# Mutations in a nanobody designed against ClpS

The target was the ATP-dependent Clp protease adapter protein ClpS from the Rhizobium/Agrobacterium group.

Target sequence: MADDTVIDPKTKSKPKLERPKLYKVILLNDDYTPREFVIMVLKAVFRMSEETGLRVMMTAHRLGSCVVVVCARDIAETKAKEATDLGKEAGFPLMFTTEPEE

Starting nanobody, numbered sequentially: QVQLQESGGGLVQPGGSLRLSCAASGSISSNNLMGWYRQTPGNQRELVATIIYDGRIYYADSLKGRFTISRENAENTVYLQMNSLKPEDTAIYYCKYLAFGFWESYSRYWGQGTQVTVSS

This is the structural model for those sequences.
């Protein structure tokens, strides 16, 4: 019937769609957790192959830490806690932390 | 899918010894950890000792030197030798089995517990 929308495309700014802020899960090195246990956790919680888990563990040993995965905050925090808790249950000081990706 | 059968608990005098055993059966994984926890009334279960399928061991610091964990992989059985027992060791001892798989897969199983009582 009536077309009263003549020209307004410039005044309609869409809300800026921000990508969700991503978080790193980081494996921290320690001198007490057995290598084989670290690899088992990496495989079970983070879906790594044995080869990838070994590389991550060796990197953490060499450099003090290693990024394991980058994902949404809730997932990163949940997986970091799950992996850290597996270490605690076994009596090891295994630690996974999270931090924002910049 | 894993069943745990504990045995070896009982009443013992201070300074005595007991040997606990826990046999796992069912769907046994090749990547596993077995261990012992204990619990006194009103407290959380505390870790006593763990042993990984490859023989690596952890002991709680307060128990180091008195308790020895070992495992027999062919029988999927873990043992806890407890020596120089003290009244403070009185607790229910639980066997734990932790299975690791691929693809975000791991499972926890607990035994029903065996009572250890150390009293004069």
């Amino acid at each position: 019937m009536a077309d009263d929308t003549v020209i307004d495309p410039k005044t309609k700014s869409k809300p800026k769609l921000e990508r969700p802020k991503l978080y790193k899960v980081i494996l921290l090195n320690d001198d007490y957790t057995p290598r084989e246990f670290v690899i088992m956790v990496l495989k079970a919680v983070f879906r790594m192959s044995e080869e990838t888990g070994l590389r991550v563990m060796m990197t953490a040993h060499r450099l003090g830490s290693c990024v394991v995965v980058v994902c949404a905050r809730d997932i990163a925090e949940t997986k970091a806690k799950e992996a850290t808790d597996l270490g605690k249950e076994a009596g090891f000081p295994l630690m996974f932390t999270t931090e924002p990706e910049e | 899918q894993v069943q745990l059968q504990e045995s070896g608990g009982g009443l013992v005098q201070p300074g005595g010894s007991l040997r606990l055993s826990c046999a796992a059966s069912g769907s046994i994984s090749s990547n596993n950890l077995m261990g012992w926890y204990r619990q006194t009334p009103g407290n959380q279960r505390e870790l006593v000792a763990t042993i990984i399928y490859d023989g690596r061991i952890y002991y709680a610091d307060s128990l180091k030197g008195r308790f020895t964990i070992s495992r027999e992989n062919a029988e999927n059985t873990v043992y806890l030798q407890m020596n120089s027992l003290k009244p403070e060791d009185t607790a229910i001892y639980y066997c734990k089995y932790l299975a690791f798989g691929f693809w975000e897969s791991y499972s926890r199983y607990w035994g029903q517990g065996t009572q250890v009582t150390v009293s004069s």

All structures and outcomes described here were predicted computationally, and none was tested by experiment.

## F100W/R108N

In the starting nanobody, the first parent sequence, CDR3 residue F100 lay against target F37 and M40, while R108 formed a salt bridge with target E89. Set against this parent, F100W/R108N showed inferior predicted binding. The design could not be placed reliably, and either the bulkier ring or the lost charge may have been responsible.

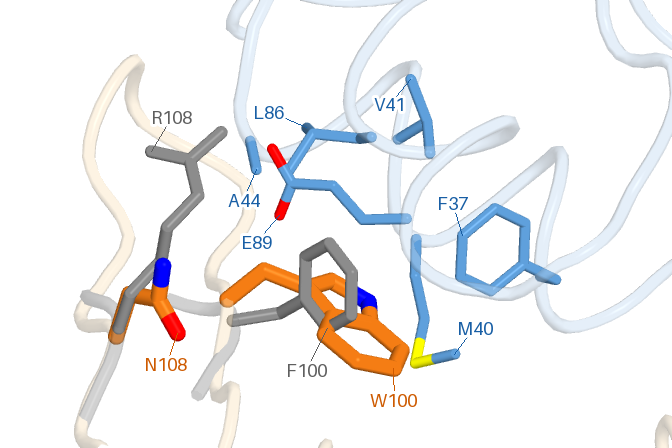
F100W/R108N laid onto the parent's pose near target F37, M40 and E89, with old side chains gray, new ones orange and target residues blue. Dashes in these pictures mark polar contacts in a single prediction; the description keeps to bonds found in a majority of the models.

## L33G/S105I

L33 in CDR1 touched target A90, and S105 in CDR3 shared a backbone hydrogen bond with target A44. The L33G/S105I design was predicted to perform worse than the parent sequence. No dependable binding mode emerged; glycine may have left a gap, or the branched isoleucine may have crowded the backbone contact.

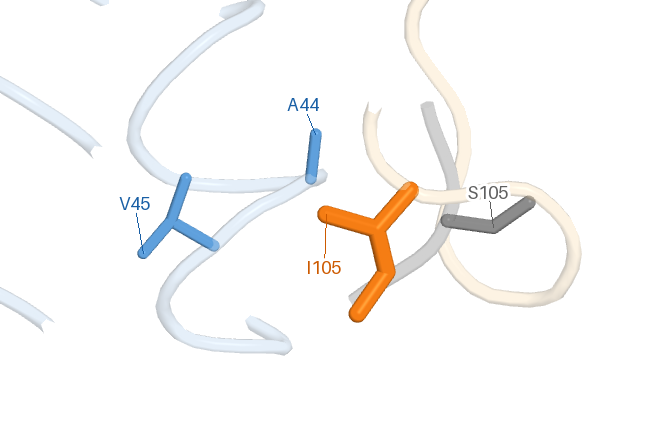
S105I overlaid on the parent's pose beside target A44 and V45.

## F102Q/Y106L

Within CDR3, F102 had no lasting target contact, whereas Y106 rested on target L86. With F102Q/Y106L, predicted affinity sank below that of the parent sequence. The new contacts were uncertain, and although Y106 was the residue with an interaction to lose, neither mutation was tested alone.

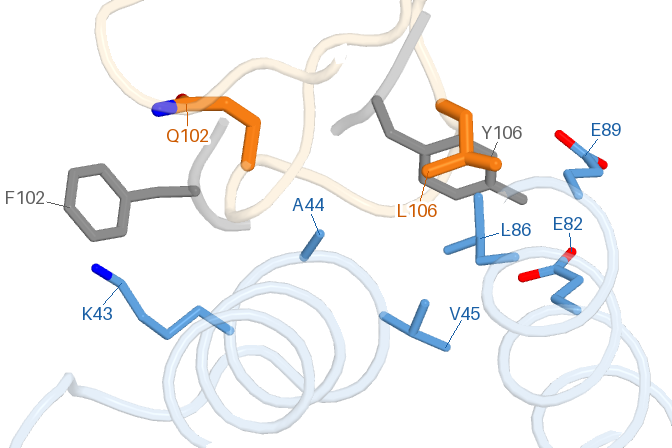
F102Q/Y106L on the parent's pose, with target K43, E82 and L86.

## D54A/R56L

In CDR2, D54 sat near the like-charged target E36, while R56 formed a salt bridge with that glutamate and touched target P34. With D54A/R56L swapped in, modelled binding ended up about level with the parent sequence, which was retained. A54 made no steady contact, L56 kept only target P34, and binder N31 and I52 lost some packing. Relief of the repulsion may have offset these losses.

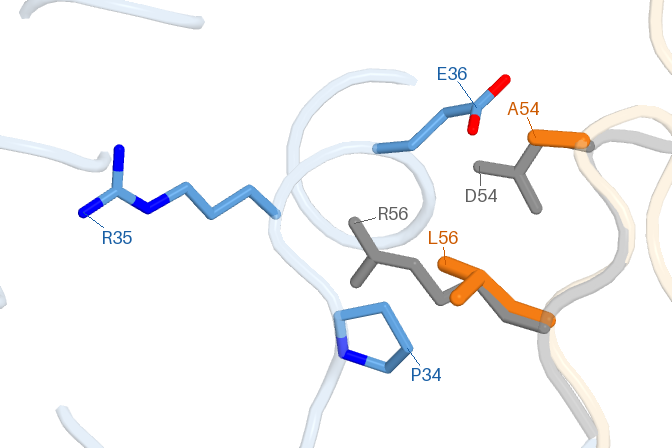
D54A/R56L beside target P34, R35 and E36.

## D54V/R108M

D54V/R108M removed both the acid near target E36 and the arginine paired with target E89. On this prediction, the mutations would weaken binding. The geometry was unresolved, but losing the salt bridge plausibly cost more than any relief of repulsion repaid.

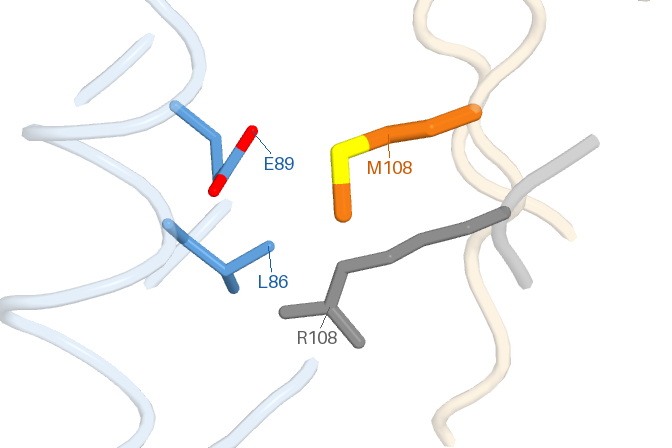
R108M with target L86 and E89.

## F100T/S105G

F100T/S105G replaced the ring lying on target F37 and M40, along with the serine whose backbone bonded to target A44. Computed binding was inferior to that of the parent sequence. No trustworthy pose was obtained, though a small, polar threonine would be expected to cover that hydrophobic patch poorly.

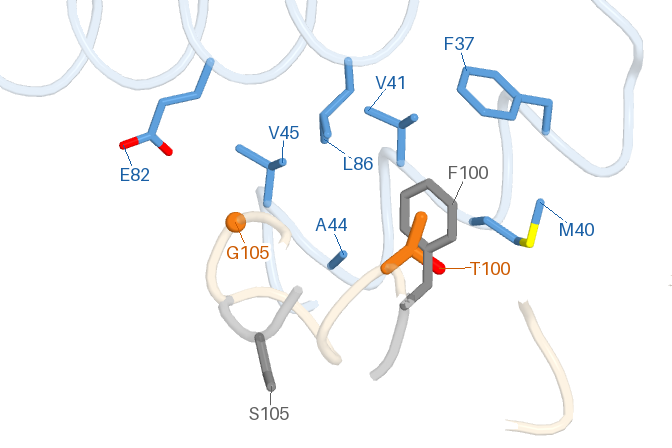
F100T/S105G superimposed on the parent's pose near target F37, M40 and A44.

## Y58A/S105G

Y58A/S105G combined the same mutation opposite target A44 with truncation of a CDR2 tyrosine that touched target G91. This design was predicted to perform far better and became the parent sequence.

A58 lay against target G91 and F92, G105 only grazed target A44, and binder Y106 gained contact with target V45. Binder E104 lost its contacts with target A44, V45 and R47. Alanine may have let CDR2 settle closer to the target loop while glycine allowed CDR3 to rearrange, but their contributions could not be separated.

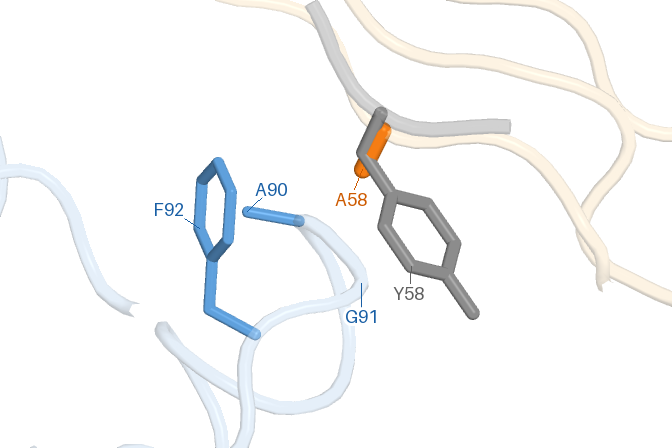
Y58A against target A90, G91 and F92.

## L33N/I52F

Binder L33 now contacted target F37 and A90, and I52 in CDR2 sat among target P34, F37 and F92. The predicted affinity of L33N/I52F fell far below that of the parent sequence. The nanobody adopted a different pose, with N33 hydrogen-bonded to the backbone of target A90 and F52 on target A90 and G91. The original aliphatic pair probably fitted this hydrophobic surface better than an amide and a large ring.

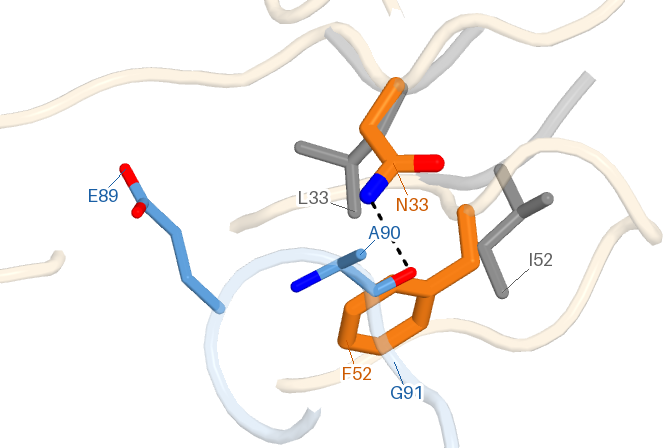
L33N/I52F near target E89, A90 and G91, with the parent laid onto the new pose.

## Y106R

Binder Y106 leaned on target V45, E82 and L86 and hydrogen-bonded to E82. Swapping in Y106R gave a far weaker predicted binder. Arginine could in principle pair with the glutamate, but no reliable placement was found, suggesting that charge could not replace the aromatic ring.

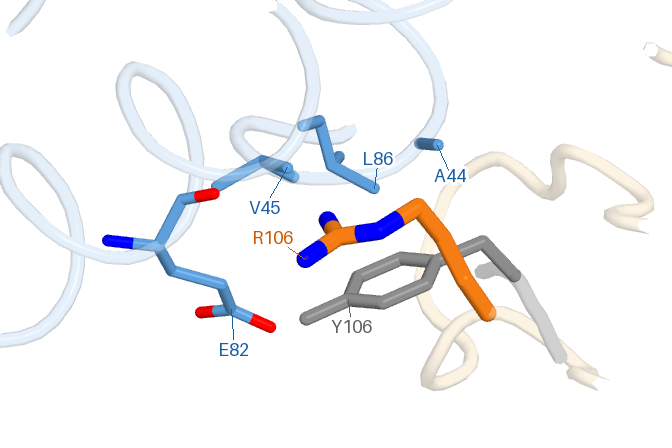
Y106R on the parent's pose among target V45, E82 and L86.

## R108L

R108L replaced the arginine that lay along target E89 and formed a salt bridge with it. According to the prediction, this would make binding far weaker. The new contacts could not be assigned, but this single mutation pointed to the charge pair as important, consistent with the earlier designs containing R108N and R108M.

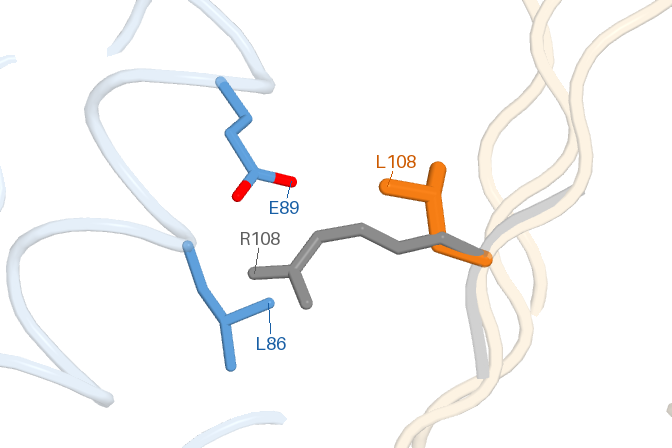
R108L overlaid on the parent's pose beside target L86 and E89.

## D54S

Binder D54 still faced the negative charge of target E36. Compared with the parent sequence, D54S showed superior predicted binding and was carried forward. S54 touched and hydrogen-bonded to target E36; elsewhere, binder K96 gained packing on target E89, and Y106 lost target V45. Serine probably replaced repulsion with a favorable polar contact, which the alanine and valine side chains tried earlier could not offer.

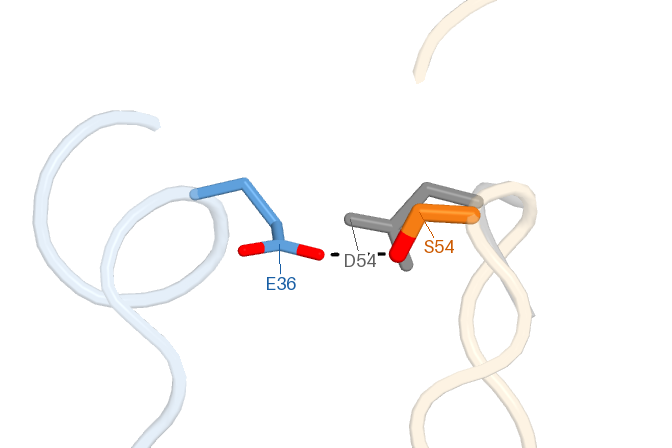
D54S next to target E36.

## Y106R with S54 present

Y106R was tried again in the new parent sequence, where the tyrosine hydrogen-bonded to target E82 and rested on E82 and L86. The design was predicted to perform far worse.

R106 formed a salt bridge with target E82, bonded to the backbone of target A44 and touched target L86. However, binder N31 lost target M40, and binder L98 lost target L86. The new polar bonds apparently could not make up for the ring and the packing it supported.

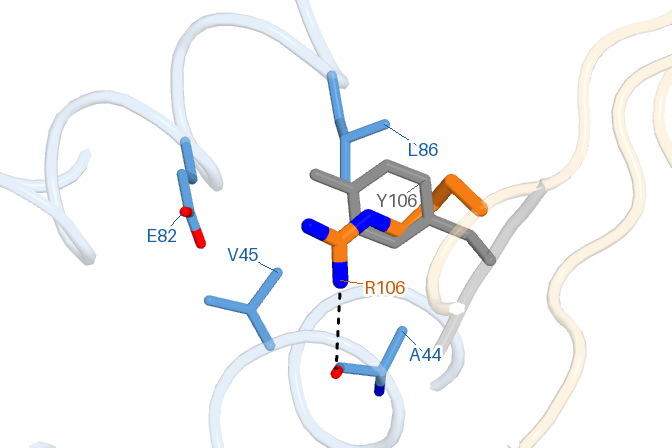
Y106R with target A44, V45, E82 and L86.

## R108Y

R108Y put an aromatic residue in place of the arginine salt-bridged to target E89. Predicted affinity dropped below that of the parent sequence. Y108 hydrogen-bonded to the glutamate, but binder K96 no longer packed against it, and L33 lost target A90. A neutral hydrogen bond seemed an incomplete substitute for the charge pair.

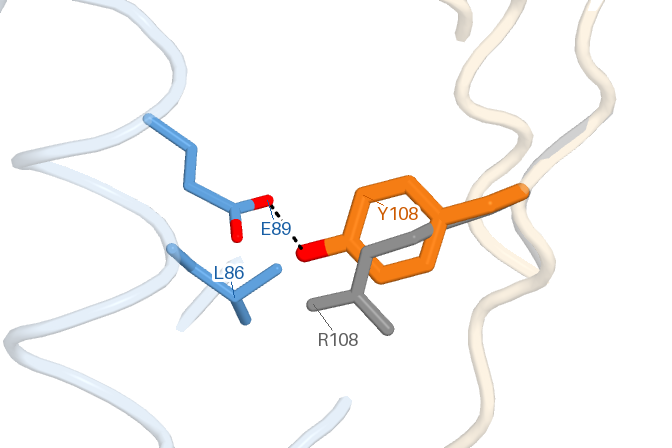
R108Y beside target L86 and E89.

## K96T/Y106G

In CDR3, K96 supplied another salt bridge to target E89, while Y106 covered target E82 and L86. With K96T/Y106G, the nanobody ended up a much weaker binder in the prediction. It had no well-defined pose, plausibly because both interactions with this helix were removed together.

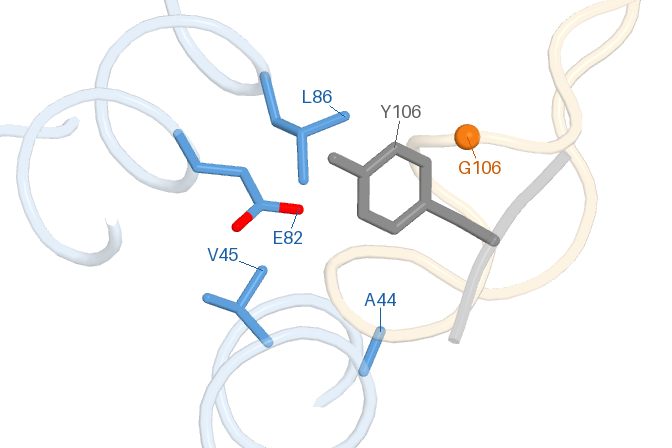
Y106G superimposed on the parent's pose near target V45, E82 and L86.

## S54R/L98I

Binder S54 hydrogen-bonded to target E36, and L98 in CDR3 touched target L86. As modelled, S54R/L98I would make binding weaker. R54 found no steady partner, although binder R56 regained its salt bridge with target E36. I98 kept target L86, and nearby CDR3 packing showed both gains and losses. Losing the serine's hydrogen bond may have mattered, but these mixed changes did not settle the cause.

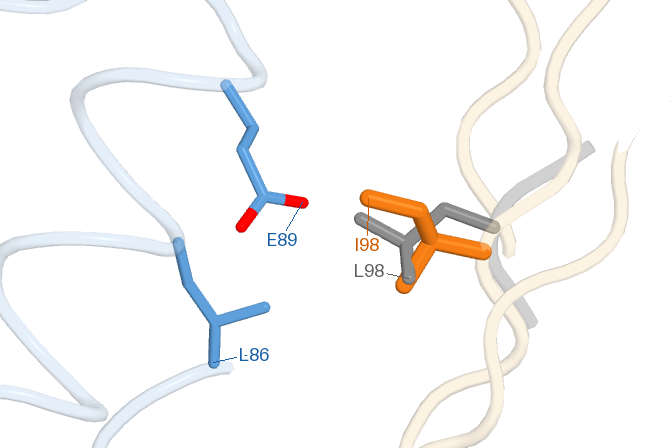
L98I with target L86 and E89.

## F102E/E104G

Neither F102 nor E104 in CDR3 held a steady target contact in the parent sequence. Against that parent, F102E/E104G showed superior computed binding, and both mutations were kept.

E102 formed a salt bridge with target K43, despite lying near the like-charged target E50, while G104 merely brushed the surface. Binder G105 gained a backbone hydrogen bond with target A44, Y106 regained target V45, and I52 reached target M40 as N31 left it. The new charge pair, a more flexible loop, or both could explain the gain.

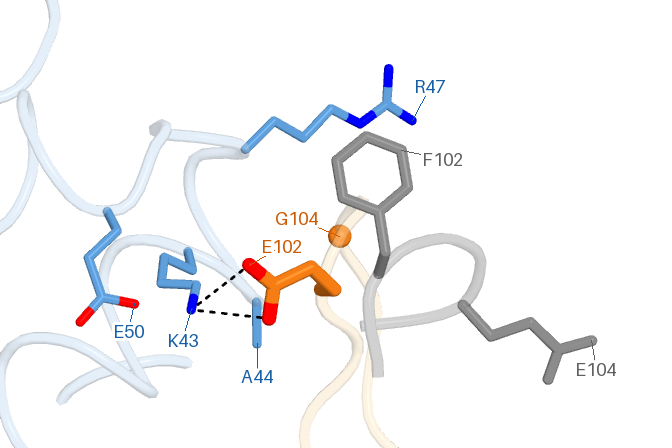
F102E/E104G near target K43, A44, R47 and E50.

## F100Y/G104R

Binder F100 lay on target F37, M40 and A44, and G104 skimmed target K43, A44 and R47. F100Y/G104R was predicted to perform far worse than the parent sequence. The pose shifted, leaving Y100 on target F37 and F92 and R104 without a stable contact. Binder E102 lost its salt bridge and G105 its backbone bond. The added hydroxyl may have suited the hydrophobic patch poorly, or arginine may have disturbed the loop beside the target's basic residues.

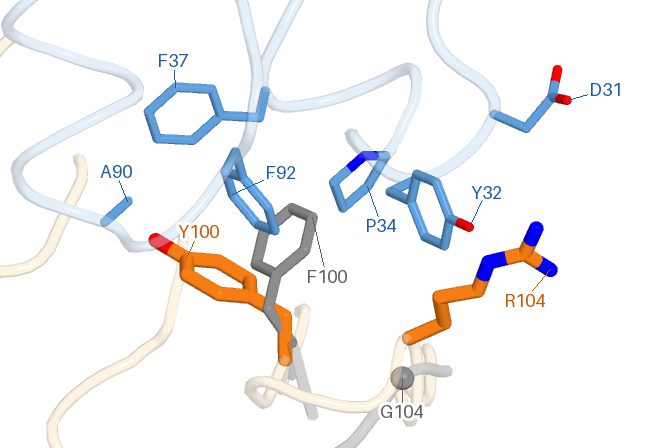
F100Y/G104R with target P34, F37 and F92, the parent laid onto the new pose.

## The resulting design and what the predictions favored

The best design carried D54S/Y58A/F102E/E104G/S105G. It was predicted to bind far better than the starting nanobody, and its interface was modelled with confidence.

Final sequence: QVQLQESGGGLVQPGGSLRLSCAASGSISSNNLMGWYRQTPGNQRELVATIIYSGRIAYADSLKGRFTISRENAENTVYLQMNSLKPEDTAIYYCKYLAFGEWGGYSRYWGQGTQVTVSS

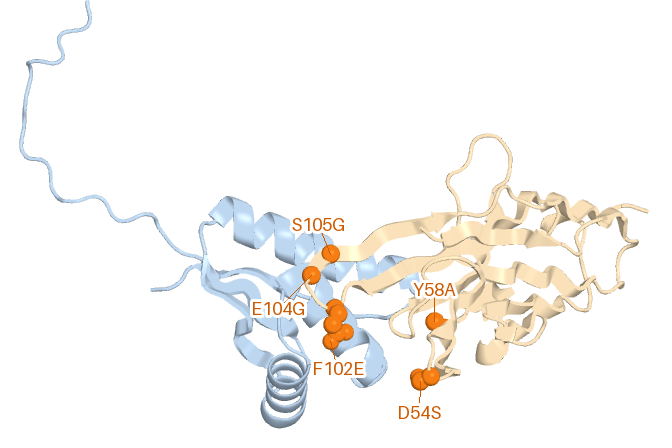
The whole final complex, with the target pale blue, the binder pale orange and side chains differing from the start as orange spheres.

The predictions favored a hydrophobic center, with binder L33, I52 and F100 covering target P34, F37, M40 and A90, and binder L98 and Y106 on target L86. Around it, they favored tyrosine at 106 bonding to target E82, positive K96 and R108 opposite target E89, and a small hydrogen-bond donor at 54 facing target E36. Binder Y37 and T50, never varied, bonded to the backbone of target E89 and A90. Alanine at 58, glutamate at 102 and glycines at 104 and 105 were also favored, though only within paired mutations.

The changes to avoid, on these predictions, were replacing binder Y106, even with a salt-bridging arginine, and removing the charge of R108. Every design that altered binder L33, I52, K96, L98 or F100 also fared worse, although each carried a second mutation.